# Tuning a helical minibinder against a peptidase C1A protein

The target is a peptidase C1A papain C-terminal domain-containing protein from Chelicerata.

Target sequence: MWRGRVPANEDDIIQEIYANGPVQALILVKEDFFLYRSGVYKIMRISETLPSEFRRSGWHSVSILGWGVDRSQYRPIKNWLCANSWGHGWGENGYFRIVRGEDESQIESFVLAVWG

Starting minibinder sequence: NKLTKKEARELLNIAKKRVKKIKKIVKKVKNPKKAYALAEKKGRGLYAEVMRNLDLLIQSDLSPEEQREFIEEYIDILDDMLRFVKRVKKKKNQ

Folding the sequences together gives this model.
């Protein structure tokens, strides 16, 4: 069964992961992402208002493994659980969590199913 | 060593031509079940080609905006191929 491209929305991505497992996503990372250590990542608004010469960014490929809700804060935060490729010393043992449902870093825009 | 803009365009054009060739080949198959199996097989090959090209693209020195333009074109290619495979599947189910 061919499953190449996943439609760019939260619910279709969830259904794909639930039925068929992890997917690949192309995300647009900014400089603050390199400083991520733990928690649910969301880009700082200040970096969005800086002139372009002070905003370094690049496309990066990650795996989306699952989804969840972080209830450690006053308001629950929906998130994607993702695997990065920068070693287990980065982030949460090589993984990161990122805000779900807001197309944060365009994580919901360019999602590709793994062949299988 | 890194992919140039010209080379990125060439790879994209090759992928576009492959979609046209796949559609032509599949349309020649009269048996609907065999046509669907062929479309699925060729779609797998196209997906693998697109994934390789995307990896080369994001590692290039092109600006993020230039890379995004190519990414969007590759997504359009995959969407077009998926729509085609779905049409072949409907004929198989008739």

Every structure described here, and every gain, loss or tie, is a computed estimate and has not been measured.

## Around the target's Trp59

Each trial is compared with the reference, the highest-scoring design retained up to that point, which at first is the starting design. Trial 1 makes the change Ile71→Thr in the binder's helix 3, where isoleucine rests against the target's Leu26, Trp59 and Phe110. The variant scores far below the reference and is dropped. It cannot be placed reliably on the target, so its contacts are unknown. Threonine is smaller and carries a hydroxyl, which probably leaves these nonpolar residues poorly covered.

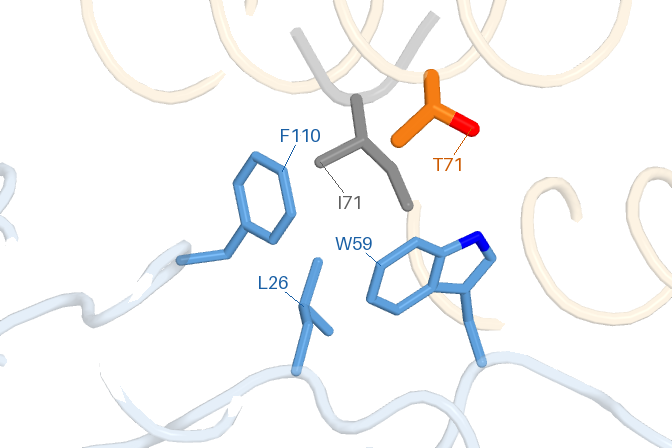
Ile71→Thr beside the target's Leu26, Trp59 and Phe110, with the old side chain gray, the new one orange and target residues blue. These views use one predicted model apiece and draw its polar contacts as dashes; the description keeps to bonds found in a majority of the models.

Trial 2 combines Tyr47→Ile in helix 2 with Pro64→Gly in helix 3. Tyr47 lies against the target's Trp115 and hydrogen-bonds to the backbone of Ala113, while the backbone of Pro64 hydrogen-bonds to the target's Trp59. The pair scores far below the reference, and neither change is kept. Again the modelled binding arrangement is uncertain. Isoleucine has no side-chain group for hydrogen bonding, and glycine may loosen a backbone that proline holds rigid, but their effects cannot be separated.

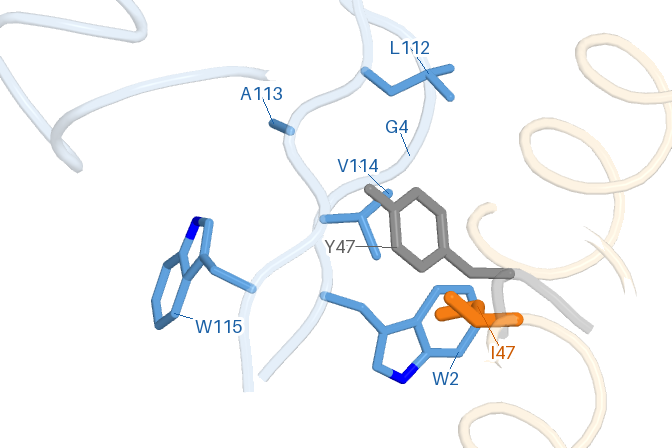
Tyr47→Ile near the target's Trp2, Gly4 and Leu112 through Trp115.

In trial 3, Gln67→Phe replaces a helix 3 residue that touches the target's Trp59. This design scores below the reference and is set aside. Phenylalanine still meets Trp59, but the binder's Tyr47 loses its hydrogen bond to Ala113 and its Glu72 loses contact with Phe110. The bulky ring may shift how the whole binder sits.

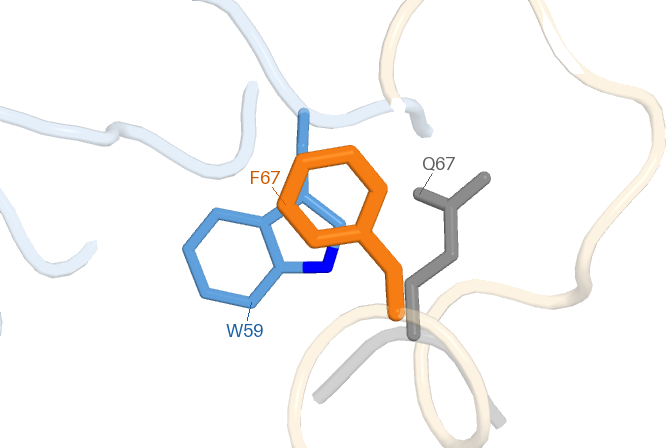
Gln67→Phe next to the target's Trp59.

## Facing the two ends of the target chain

Trial 4 introduces Glu40→Lys in helix 2 and Leu82→Lys in helix 3. Glu40 touches the target's Met1 and hydrogen-bonds to the backbone of Trp2, and Leu82 leans on that same tryptophan. The result scores level with the reference, which stays in place. Lys40 now meets the target's Trp115, while Lys82 remains against Trp2, presumably using the hydrocarbon part of its side chain much as leucine does.

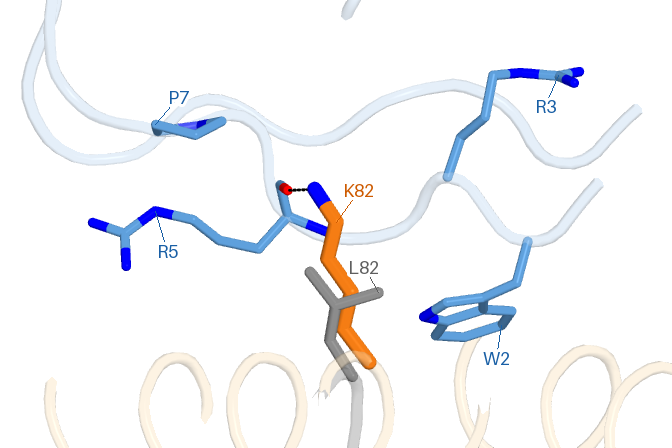
Leu82→Lys with the target's Trp2, Arg3, Arg5 and Pro7.

Trial 5 tests Ile75→Phe in helix 3, where isoleucine contacts the target's Arg5 and Phe110. The variant scores above the reference and takes its place. Phenylalanine retains both partners and also reaches the target's Val111 and Leu112. The larger ring probably covers nonpolar surface that isoleucine cannot reach.

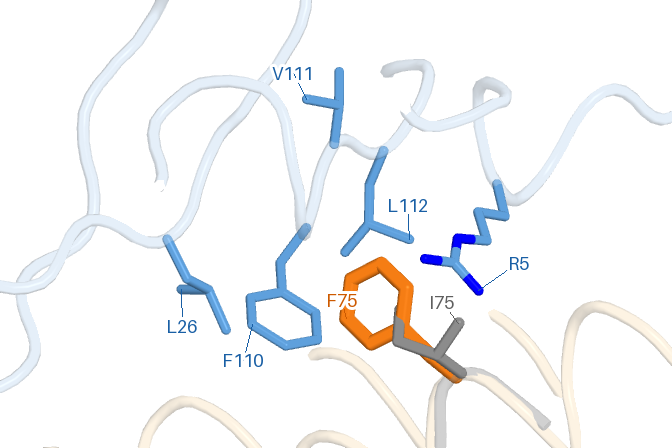
Ile75→Phe among the target's Arg5, Leu26, Phe110, Val111 and Leu112.

With Phe75 in place, trial 6 pairs Ile71→Asp with Met81→Asn, both in helix 3. Ile71 covers the target's Leu26, Trp59 and Phe110, and in the starting model Met81 touches its Trp2. This combination scores far below the reference and is discarded. No dependable placement on the target emerges. Burying aspartate among nonpolar groups should be costly, consistent with the threonine result, although Asn81 may contribute too.

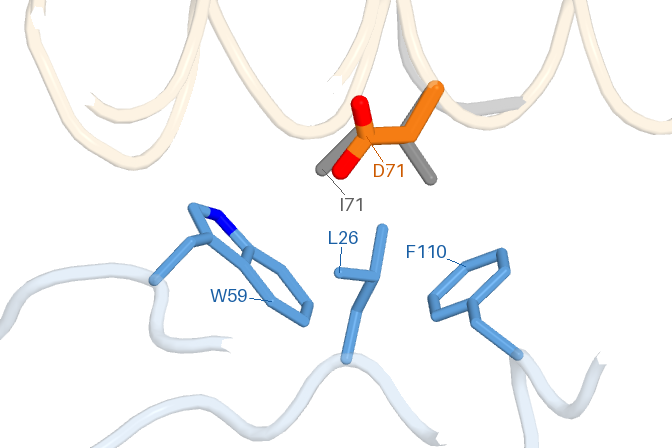
Ile71→Asp, overlaid on the earlier design's pose, beside the target's Leu26, Trp59 and Phe110.

Trial 7 makes the change Lys2→Arg in the binder's N-terminal loop, which has no persistent contact with the target. The score is essentially unchanged, so Lys2 stays. Arginine likewise finds no lasting partner, and exchanging positive residues away from the interface would be expected to matter little.

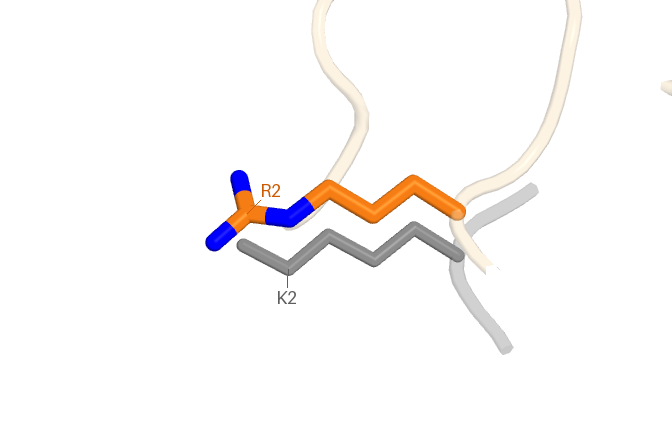
Lys2→Arg, with no target residue near enough to be shown.

Trial 8 tries Tyr47→Trp. In the current reference, this helix 2 tyrosine touches the target's Trp2, Gly4, Leu112 and Trp115 and hydrogen-bonds to the backbone of Ala113. Tryptophan scores on a par with it and is not adopted. The new residue hydrogen-bonds to the backbones of Gly4 and Ala113 and lies against Gly4, Ala113, Val114 and Trp115, but leaves Trp2 and Leu112. The gains and losses may simply cancel.

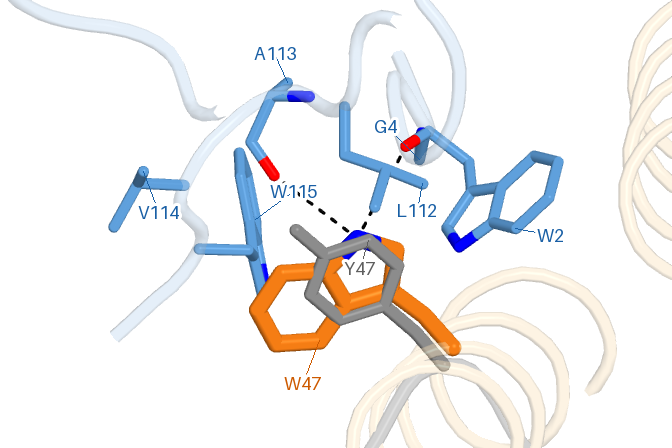
Tyr47→Trp near the target's Trp2, Gly4 and Leu112 through Trp115.

In trial 9, Glu40→Arg replaces the helix 2 residue that touches the target's Met1 and Trp2 and hydrogen-bonds to the Trp2 backbone. The variant ties with the reference, and glutamate is retained. Arg40 hydrogen-bonds through its own backbone to the target's Trp115 and also bonds to the backbone of Gly116. As with lysine, the position seems able to trade one end of the target chain for the other.

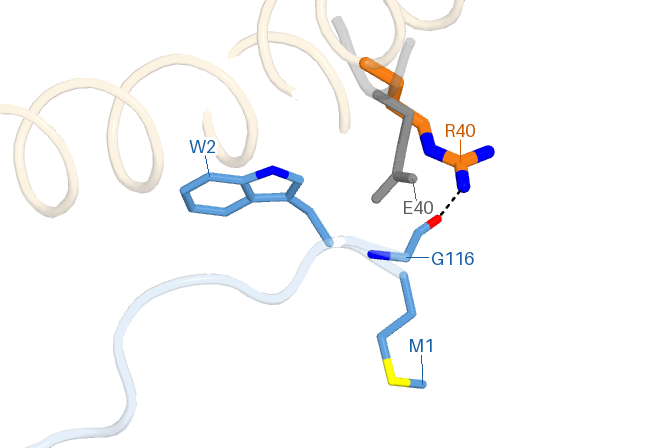
Glu40→Arg with the target's Met1, Trp2 and Gly116.

## Along helix 3

Trial 10 combines Arg68→Lys with Phe75→Asp. Arg68 lies against the target's Trp59 and Phe110 and hydrogen-bonds to Gln106, while Phe75 spans its Arg5, Phe110, Val111 and Leu112. The pair scores far below the reference and is rejected. Lys68 keeps the aromatic neighbors but lacks the hydrogen bond. Asp75 still touches Arg5 and Phe110 and forms a salt bridge with Arg5, yet no longer reaches Val111 or Leu112. The binder's Tyr47 also exchanges Leu112 for Val114. The salt bridge probably cannot repay the lost nonpolar contact, though this trial does not isolate either change.

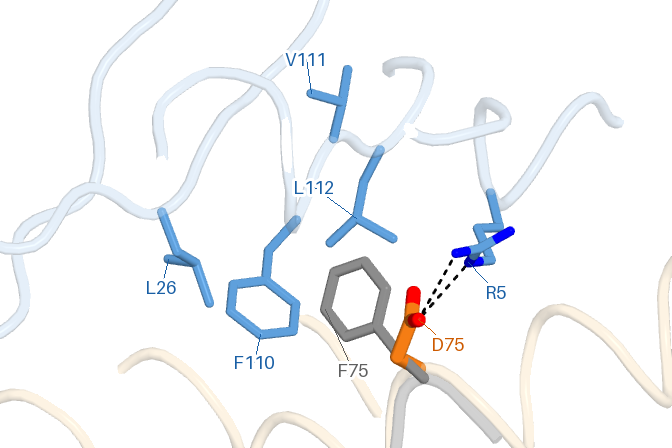
Phe75→Asp among the target's Arg5, Leu26, Phe110, Val111 and Leu112.

Trial 11 joins Arg68→Lys with Leu82→Glu. As before, Arg68 contacts the target's Trp59, Phe110 and Gln106, and Leu82 sits against its Trp2. This design scores above the reference, and both changes are carried forward. Lys68 preserves arginine's contacts, this time including the hydrogen bond, and Glu82 still touches Trp2, so the contacts do not explain the gain. A negative charge near the target's Arg3 and Arg5 could help, but neither change can take the credit alone. The acceptance of lysine here does point to Asp75 as the likelier problem in trial 10.

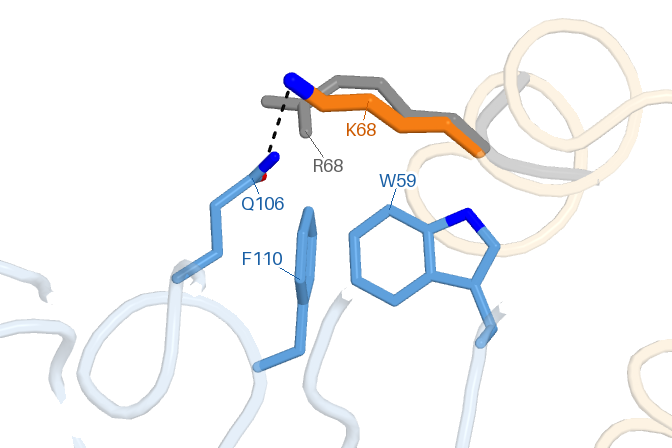
Arg68→Lys beside the target's Trp59, Gln106 and Phe110.

## Across the face of helices 2 and 3

Trial 12 makes the change Tyr47→Thr. The tyrosine now touches the target's Gly4, Leu112 and Trp115 and hydrogen-bonds to the backbone of Ala113. Threonine scores above the reference, and this design becomes the new one to compare against. Thr47 gives up those contacts and hydrogen-bonds to the target's Trp2. Elsewhere, the binder's Met51 gains contact with Val114, Leu78 with Gly4 and Glu82 with Arg3. Removing the ring may let the target's N-terminal loop settle closer to the helices. The similarly compact isoleucine of trial 2 could not make this hydrogen bond, and it came with a second change.

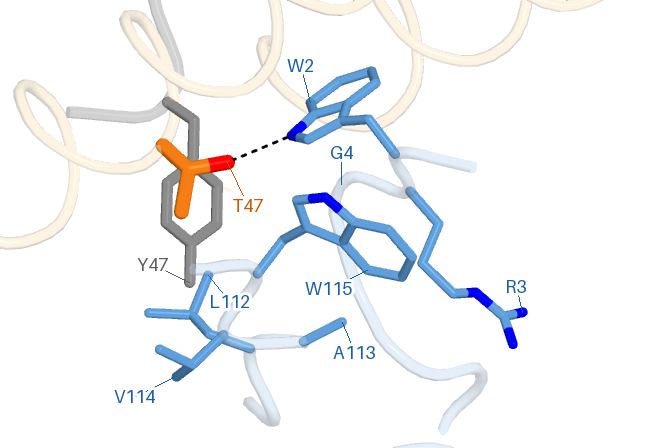
Tyr47→Thr near the target's Trp2, Arg3, Gly4 and Leu112 through Trp115.

Trial 13 tests Ile71→Met at the position covering the target's Leu26, Trp59 and Phe110. It scores about the same as the reference, so isoleucine remains. Methionine meets the same residues, and the binder's Tyr36 picks up a contact with the target's Met1. Together with the threonine and aspartate variants, this suggests that a sizeable nonpolar side chain matters here more than its exact shape.

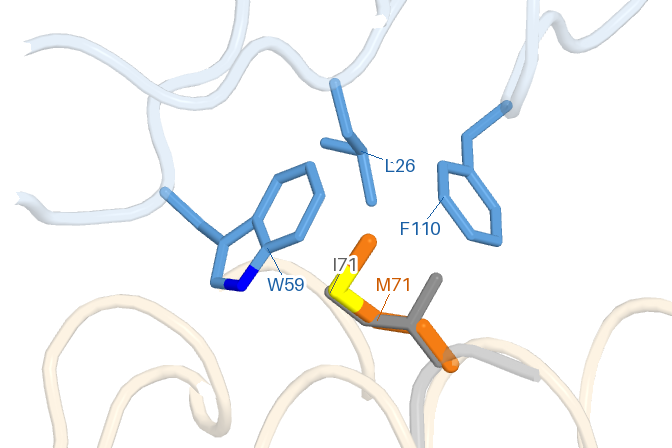
Ile71→Met beside the target's Leu26, Trp59 and Phe110.

In trial 14, Phe75→Tyr adds a hydroxyl to the ring that lies against the target's Arg5, Phe110, Val111 and Leu112. The variant scores below the reference and is not kept. Tyrosine holds these contacts and adds a hydrogen bond to the backbone of Phe110, but the binder's Leu78 loses touch with Gly4, as does Asp79 its close packing against Arg5. Accommodating the hydroxyl may nudge helix 3 away from the target's N-terminal loop.

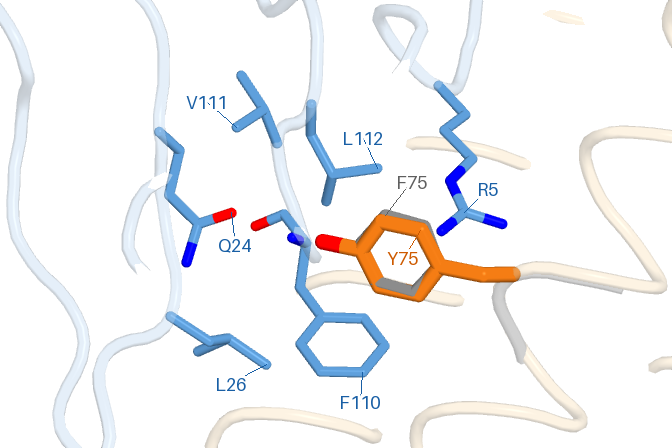
Phe75→Tyr among the target's Arg5, Gln24, Leu26, Phe110, Val111 and Leu112.

Trial 15 combines Phe75→Tyr with Glu82→Ala. Phe75 has the partners just described, while Glu82 touches the target's Trp2 and Arg3 and hydrogen-bonds to the backbone of Gly4. Together the changes score far below the reference, and both are dropped. Tyr75 behaves as before, and Leu78 again loses Gly4. Ala82 retains only Trp2. Since tyrosine alone costs less, the extra loss points to alanine, which presumably cannot hold the target's loop as glutamate does.

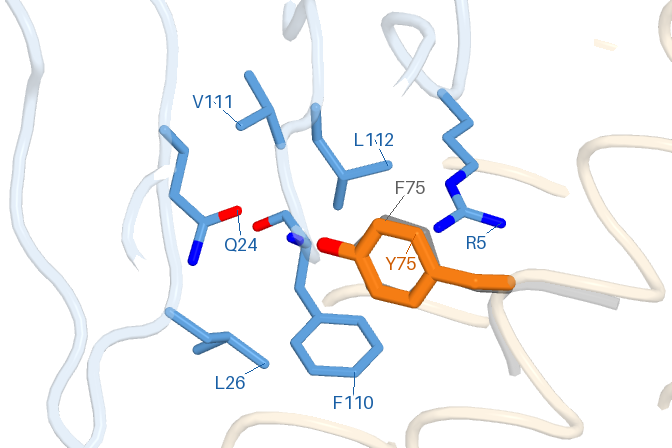
Phe75→Tyr in the variant also carrying Ala82, with the target's Arg5, Gln24, Leu26, Phe110, Val111 and Leu112.

Trial 16 makes the change Arg44→Lys in helix 2, where arginine now rests against the target's Trp2. The score is comparable to that of the reference, which is retained. Lysine keeps Trp2 and adds Trp115, which the binder's Thr47 also reaches, while Met51 loses Val114. These long, positive side chains appear largely interchangeable here.

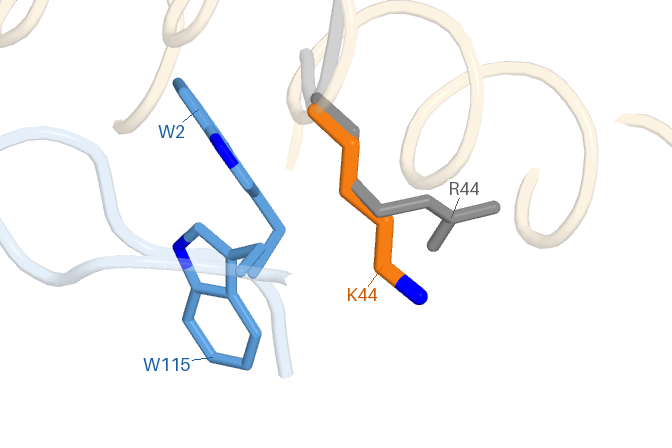
Arg44→Lys with the target's Trp2 and Trp115.

## The assembled interface

The best design overall comes from trial 12 and carries Tyr47→Thr, Arg68→Lys, Ile75→Phe and Leu82→Glu. It scores far above the starting design, and its interface is predicted with confidence.

Final minibinder sequence: NKLTKKEARELLNIAKKRVKKIKKIVKKVKNPKKAYALAEKKGRGLTAEVMRNLDLLIQSDLSPEEQKEFIEEYFDILDDMERFVKRVKKKKNQ

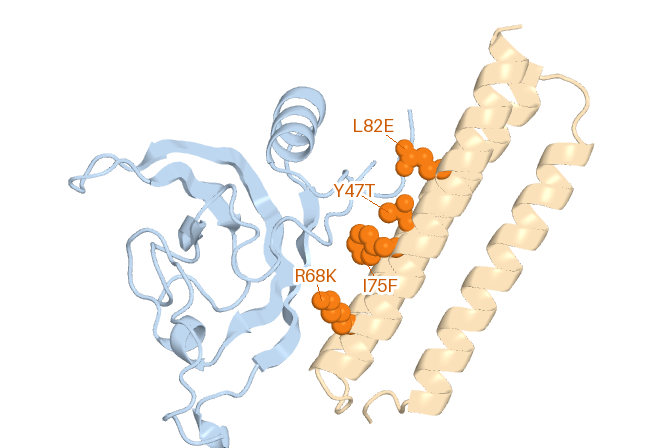
The final complex, with the target pale blue, the binder pale orange and side chains that differ from the start shown as orange spheres.

The predictions favor a nonpolar center on helix 3. Binder position 71 needs a side chain such as isoleucine or methionine against the target's Leu26, Trp59 and Phe110. Position 75 does best with phenylalanine, which extends to Val111 and Leu112. Around this center, the binder's Leu54 covers Leu26, its Ile58, Pro64, Gln67 and Lys68 surround Trp59, and Lys68 also bonds to Gln106.

The target's N-terminal loop is the other anchor, and there the models favor polar partners. A small, hydrogen-bonding threonine at binder position 47 engages Trp2, Asp79 pairs with Arg5, and glutamate at 82 reaches Trp2, Arg3 and the Gly4 backbone. Binder positions 2, 40 and 44 tolerate the charged replacements tried.

The predictions argue against small polar or charged residues at 71 and 75, tyrosine at 75, phenylalanine at 67 and, at least alongside Tyr75, alanine at 82. They also disfavor combining Ile47 with Gly64. On this target, an added hydrogen bond or salt bridge is not expected to help if it comes at the cost of the surrounding packing.